# Shaping a minibinder against a nuclear transport factor 2 family protein

The target is a nuclear transport factor 2 family protein from Henriciella. The site considered here combines parts of its helices and strands with neighboring loops.

Target sequence: MPQFPQLWEIEKQLWTGPAEDYDKLMAENCVMVFPLPAGILSRDAIIETVKMAPRWDDVEIDSVSEIQSSETTVTLAYVGRGLKGSDTYEAYCSSTYVCTDGDWRIVQHQQTPA

Starting minibinder, 94 residues: GEEERERAIEELSAAADRTLAAVDAGEPIDEPFDAFVAVFERVIAESSPEELDEFYDQARADRDFQRKLLELVRRAPPEAAGVIVVKFNGPFER

The predicted pose of the binder on its target:
């Protein structure tokens, strides 16, 4: 059983959910790293991108690791497979979450296409 | 064909340069960024699906153009960055 099941639920929510979820679940200093040309996107650029993009219907998460580096910092690593109709996209992913006042927020995400 | 794709990428590159210059000067980017978007929309409107695939392949292979897009995404206002990411990074949309 995962030690942080709530973080895996947030992770799935960020693949499939709308920009409003990002606004609630991202830390103010969040960055996400994508293949070129997106590269390194900060919070506001992430939100604007999600507003414009079709969202994944579902994501399959496999090969999971949880790394707790402090009481308030956890990094997830996994293989993610985005599903959109019959199309699939597979990437090796990591995400880092920080807990502040009992609220977990994502501060980092990276996708390396498989 | 190929010459038309090269010309479109050159036009996009020139509009990106003007947009970055406006960012550097602290000036509104509206005019050069609208020109950038207009070239891209023309390519979409005038291309068959196969021609559009070839356009994206050529653009992705052009390292100078890709570096310019990366700078634009990093430094432009968030709305403009989102437009670029969606139009040029389609297979990697999150």
């Amino acid at each position: 059983m995962p030690q942080f099941p709530q973080l895996w639920e947030i992770e799935k929510q960020l693949w499939t959910g709308p920009a409003e979820d990002y606004d609630k679940l991202m830390a103010e200093n969040c960055v996400m790293v994508f293949p070129l040309p997106a590269g390194i996107l900060s919070r506001d650029a992430i939100i604007e991108t999600v507003k414009m993009a079709p969202r994944w219907d579902d994501v399959e998460i496999d090969s999971v690791s949880e790394i707790q580096s402090s009481e308030t910092t956890v990094t997830l690593a996994y293989v993610g497979r985005g599903l959109k109709g019959s199309d699939t996209y597979e990437a090796y992913c990591s995400s880092t979450y920080v807990c502040t006042d009992g609220d977990w927020r994502i501060v980092q995400h990276q996708q390396t296409p498989a | 064909g190929e010459e038309e794709r090269e010309r479109a990428i050159e036009e996009l590159s020139a509009a990106a340069d003007r947009t970055l210059a406006a960012v550097d000067a602290g000036e509104p980017i509206d005019e050069p960024f609208d020109a950038f978007v207009a070239v891209f929309e023309r390519v979409i409107a005038e291309s068959s699906p196969e021609e559009l695939d070839e356009f994206y392949d050529q653009a992705r292979a052009d390292r100078d153009f890709q570096r310019k897009l990366l700078e634009l995404v990093r430094r432009a206002p968030p709305e403009a960055a989102g437009v670029i990411v969606v139009k040029f990074n389609g297979p990697f949309e999150r």

The structures and their effects on binding all come from a prediction model, so they are plausible estimates and not measurements. Each mutant is made from the best design so far, called the reference, and compared with it. Edits always name binder residues.

## The binder's helices and C-terminal loop

What does A81K do in helix 5, given that the starting design has no reliable placement on the target? It is predicted to weaken binding. The mutant has no settled position either, so contacts cannot explain the loss.

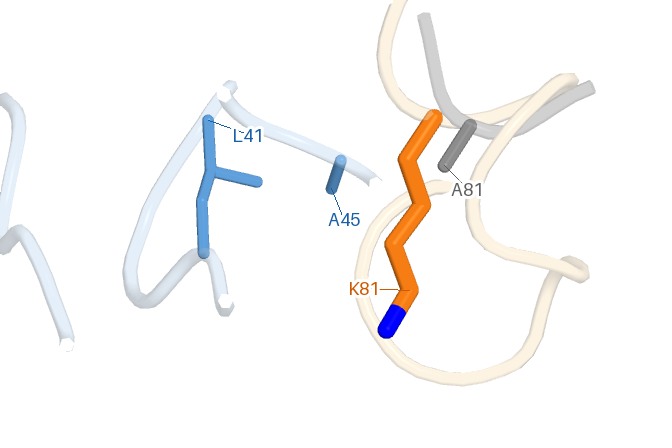
A81K is shown with target L41 and A45, with the old side chain in gray, the new one in orange and target residues in blue. Throughout, dashed lines are the polar contacts of just the one model drawn; some don't hold up in repeat predictions, and the text doesn't count them.

How about P91D, which puts a charge in the terminal loop in place of a proline with no assignable partners? Predicted affinity is about the same, and the binder's position remains uncertain.

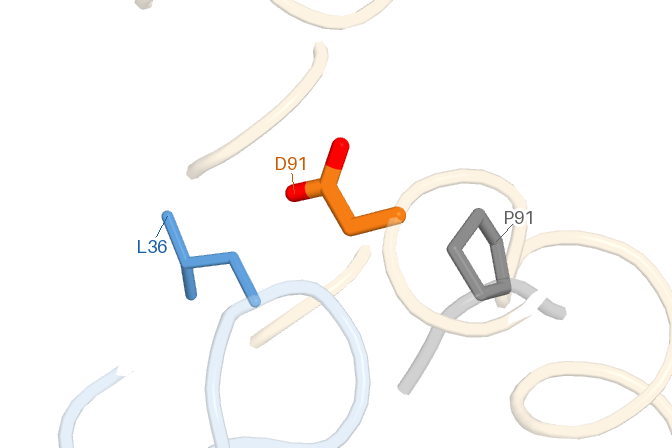
P91D is shown with target L36.

What follows from L69Y, which replaces a helix 4 leucine whose contacts are also unknown? The mutant is a poorer predicted binder. Without a dependable complex, the cause stays open.

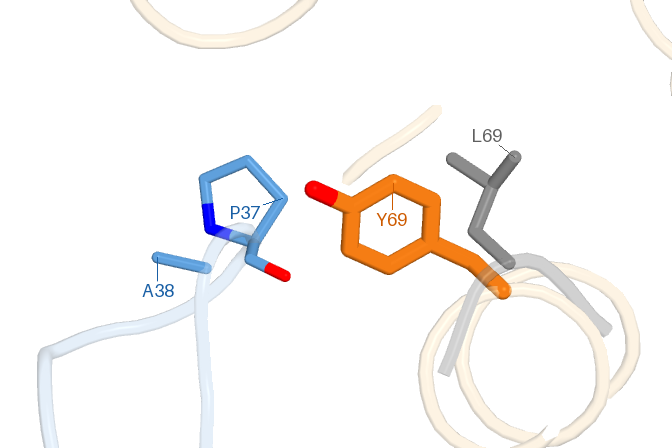
L69Y is shown with target P37 and A38.

Does F92W, which enlarges an aromatic loop residue with no established contacts, make a difference? Predicted binding hardly changes, and the larger ring does not settle the binder in place.

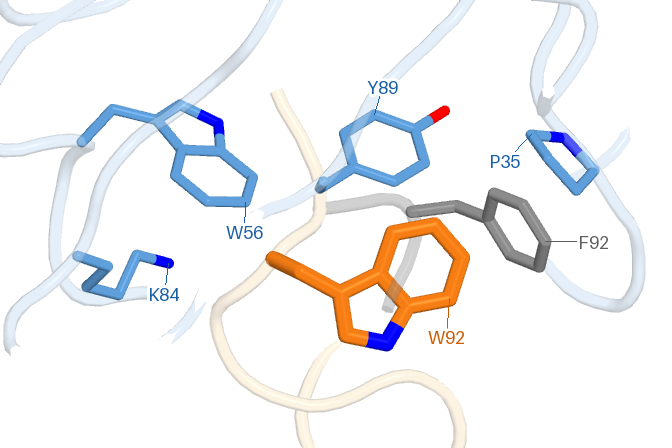
F92W is shown with target P35, W56, K84 and Y89, with the old binder laid onto the new pose.

What if G82R and F92D add charges at two positions still without defined partners? Predicted affinity decreases. The placement is again unreliable, and neither edit can be singled out.

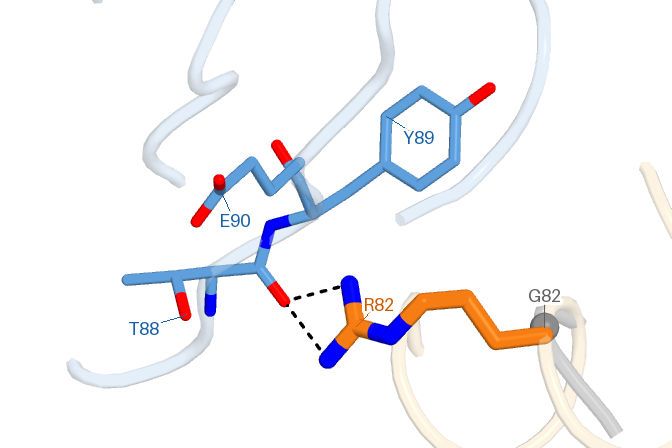
G82R is shown with target T88, Y89 and E90, with the old binder superimposed on the new pose.

What happens when R94P replaces the C-terminal arginine, which has no dependable contacts? The modelled interface improves greatly, and this mutant becomes the reference. The binder now has a defined position, with P94 nestled among target Y22, M32, F34, I46, T49 and V50 and a backbone hydrogen bond to target R55. A compact, nonpolar ring probably suits this largely hydrophobic pocket much better than a long, charged side chain.

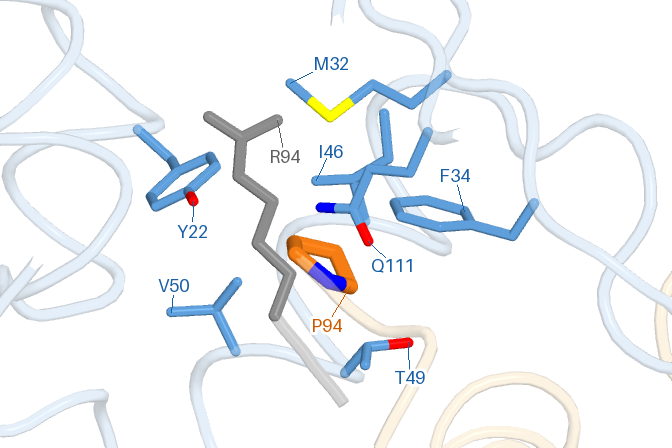
R94P is shown with target Y22, M32, F34, I46, T49, V50 and Q111.

## Along the target's loops and strands

Binder V73, in helix 4, rests against target A38. What comes of adding one carbon with V73I? The mutant is expected to be a weaker binder. Isoleucine reaches target P37 as well as A38, but its bulk may crowd that loop, so an extra contact need not be a gain.

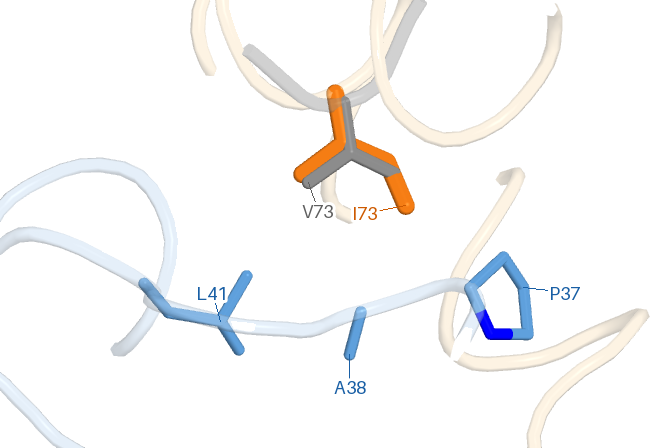
V73I is shown with target P37, A38 and L41.

Binder V86, in helix 5, meets target T49, M52 and A53. In the terminal loop, N89 hydrogen bonds to the backbone of target P35 and A38 and touches P37 and A38. How do V86F and N89I fare together? Predicted affinity decreases sharply, and the binder can no longer be placed reliably. Phenylalanine may be too large, and isoleucine cannot make side-chain hydrogen bonds; either or both could be responsible.

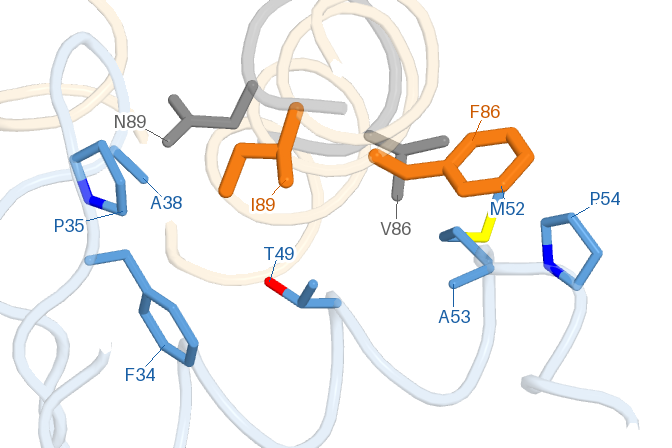
V86F and N89I are shown with target F34, P35, A38, T49, M52, A53 and P54.

Binder loop residue E93 makes a salt bridge with target K84 and a backbone hydrogen bond to target Q111. What does E93I do? It is predicted to strengthen binding greatly and joins R94P in the reference. The salt bridge goes, the backbone bond stays, and binder P91 now lies against target W56. Isoleucine gains no steady packing of its own, so the benefit may be indirect: removing a charge beside a hydrophobic pocket could let the loop sit better.

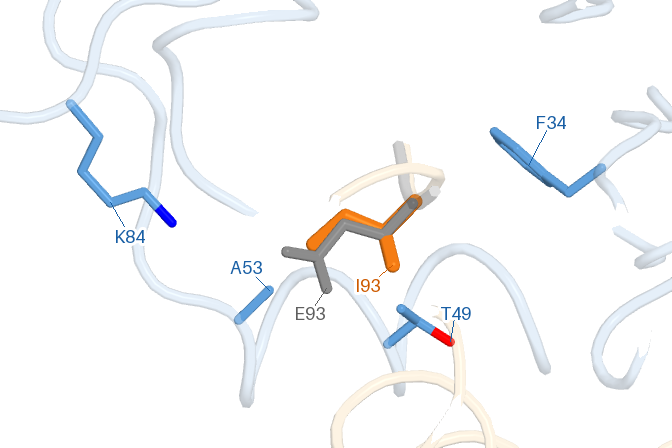
E93I is shown with target F34, T49, A53 and K84.

Binder V86 still touches target T49, M52 and A53, while P91 rests on target W56 and Y89. What about combining V86A and P91D? The modelled interface deteriorates badly. A86 keeps only target M52, and D91 scarcely reaches the two aromatic rings. Binder G90 gains a backbone hydrogen bond to target K84, but F92 leaves target P35 and P113, and I93 loses its bond to target Q111. Trading a rigid proline for a charge plausibly unsettles the loop, though this pair does not separate the edits.

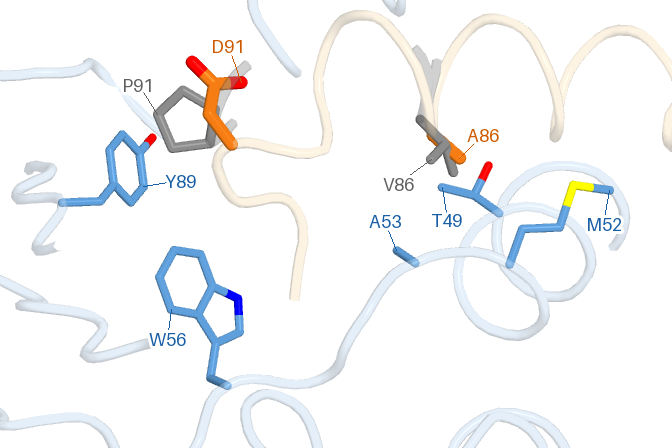
V86A and P91D are shown with target T49, M52, A53, W56 and Y89.

Binder R60, in helix 3, has no lasting target contact, and I93 bonds through its backbone to target Q111. Where do R60W and I93L lead? They give a much poorer predicted binder. W60 meets target P37, binder Q66 meets target L36, and the backbone of L93 bonds to target W56 instead. Meanwhile, binder N89 loses both hydrogen bonds and its packing. That loss may outweigh the gains, but which edit causes it is unclear.

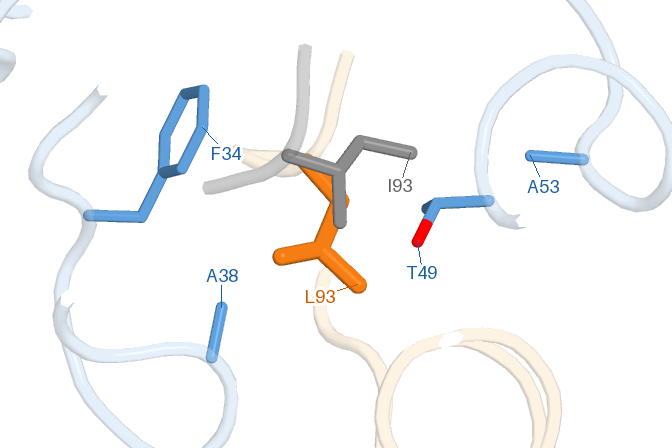
I93L is shown with target F34, A38, T49 and A53.

Binder L70, in helix 4, leans on target L36. Does shortening it with L70V matter? Predicted affinity is essentially unchanged, and the reference keeps leucine. Valine touches target L36 and P37, suggesting that either nonpolar side chain can cover this patch.

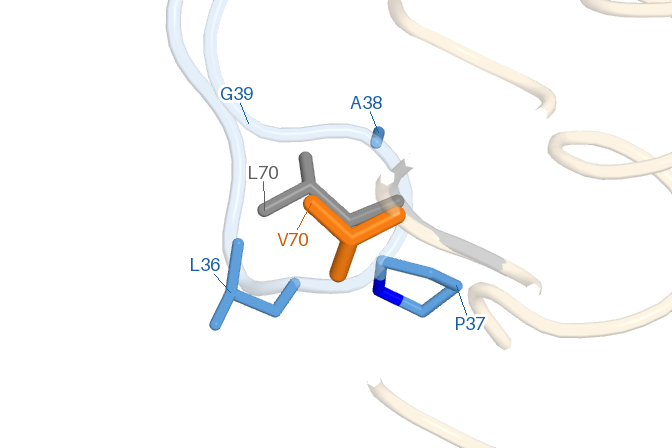
L70V is shown with target L36, P37, A38 and G39.

Binder N89 hydrogen bonds to the backbone of target P35 and A38 and sits against A38. What if N89Q lengthens it by one carbon? The edit is predicted to weaken binding severely. Glutamine keeps those contacts, but binder P91 loses target W56 and Y89, and F92 loses target P35. Binder I93 gains contacts with target T49, A53 and W56. The longer side chain probably preserves its bonds at the cost of displacing the rest of the loop.

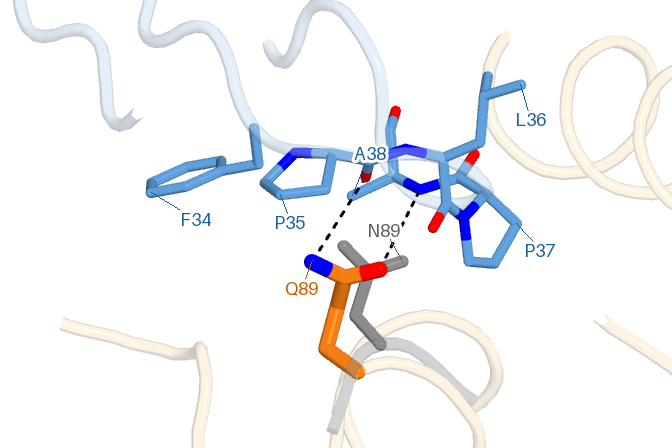
N89Q is shown with target F34, P35, L36, P37 and A38.

## The contact faces of binder helices 4 and 5

In helix 5, V83 touches target M52, and V86 touches target T49, M52 and A53. What is the effect of V83Y together with V86A? Predicted affinity increases, and both edits enter the reference. Y83 lies against target M52, A86 keeps target M52 and A53, and binder F88 and P94 lose target P37 and T49, respectively. Tyrosine may cover the methionine better, or alanine may ease the fit. Since alanine is tolerated here, P91D looks the likelier cause of the earlier loss with V86A.

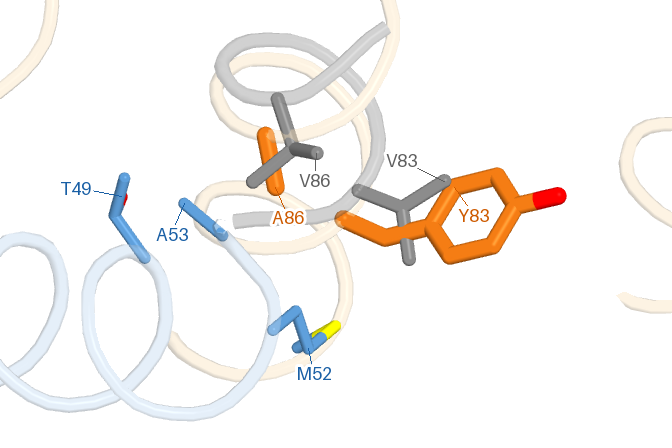
V83Y and V86A are shown with target T49, M52 and A53.

In helix 4, L69 covers target P37 and L70 covers target L36. How does the design respond to L69A with L70E? It is expected to be a far weaker binder. A69 still touches target P37, and E70 reaches both target residues. Contacts elsewhere shift: some form, but binder N89, P91 and F92 each lose one. A smaller side chain and a charge against a nonpolar loop could both contribute.

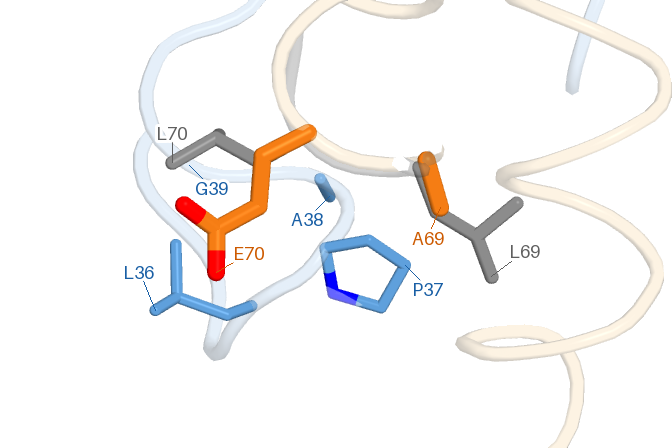
L69A and L70E are shown with target L36, P37, A38 and G39.

Binder G82, in helix 5, only brushes target A45, E48, T49 and M52. What does G82T bring? The modelled interface deteriorates drastically, leaving no trustworthy placement. Glycine probably lets the binder and target helices approach more closely than a branched side chain allows.

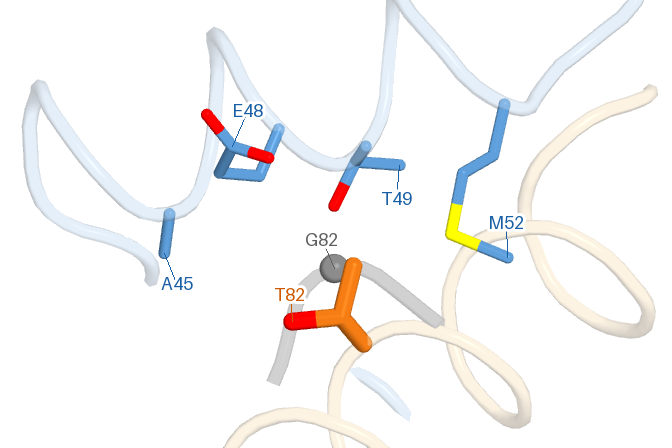
G82T is shown with target A45, E48, T49 and M52.

Binder A86 sits against target M52 and A53. How does A86M compare? Predicted affinity decreases steeply. Methionine touches the same two residues, and binder F88 regains target P37, so the contacts alone do not explain the drop. There may be too little room for a long side chain.

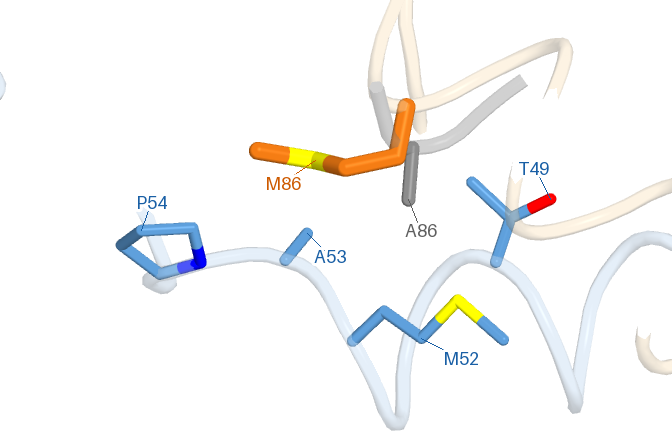
A86M is shown with target T49, M52, A53 and P54.

## The whole interface

The best design carries V83Y, V86A, E93I and R94P. It is a far better predicted binder than the start, with a confidently modelled interface.

Final sequence: GEEERERAIEELSAAADRTLAAVDAGEPIDEPFDAFVAVFERVIAESSPEELDEFYDQARADRDFQRKLLELVRRAPPEAAGYIVAKFNGPFIP

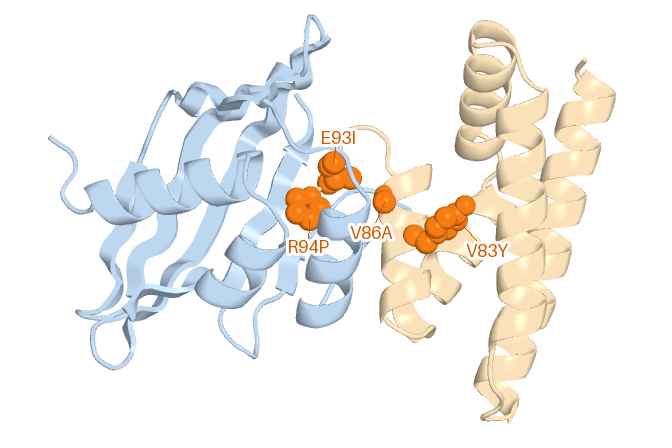
The final complex is shown with the target in pale blue, the binder in pale orange and the side chains that differ from the start as orange spheres.

So what does this target want from a binder? The predictions favor a largely nonpolar terminal loop. Binder P94 fills the pocket lined by target Y22, M32, F34, I46 and V50, and isoleucine is preferred to glutamate at binder position 93. Binder P91 and F92 together cover target P35, W56, Y89 and P113, while binder N89 offers an amide of suitable length to the backbone of target P35 and A38.

On the binder's helices, the predictions favor medium-sized nonpolar residues at 69, 70 and 73 against target L36, P37 and A38, with V85 also meeting target A38, L41 and T49. They favor glycine at 82, and tyrosine at 83 paired with alanine at 86 beside target M52. They argue against extra bulk at 73, 82 and 86, a longer amide at 89 and, less certainly, acidic residues at 70 and 91.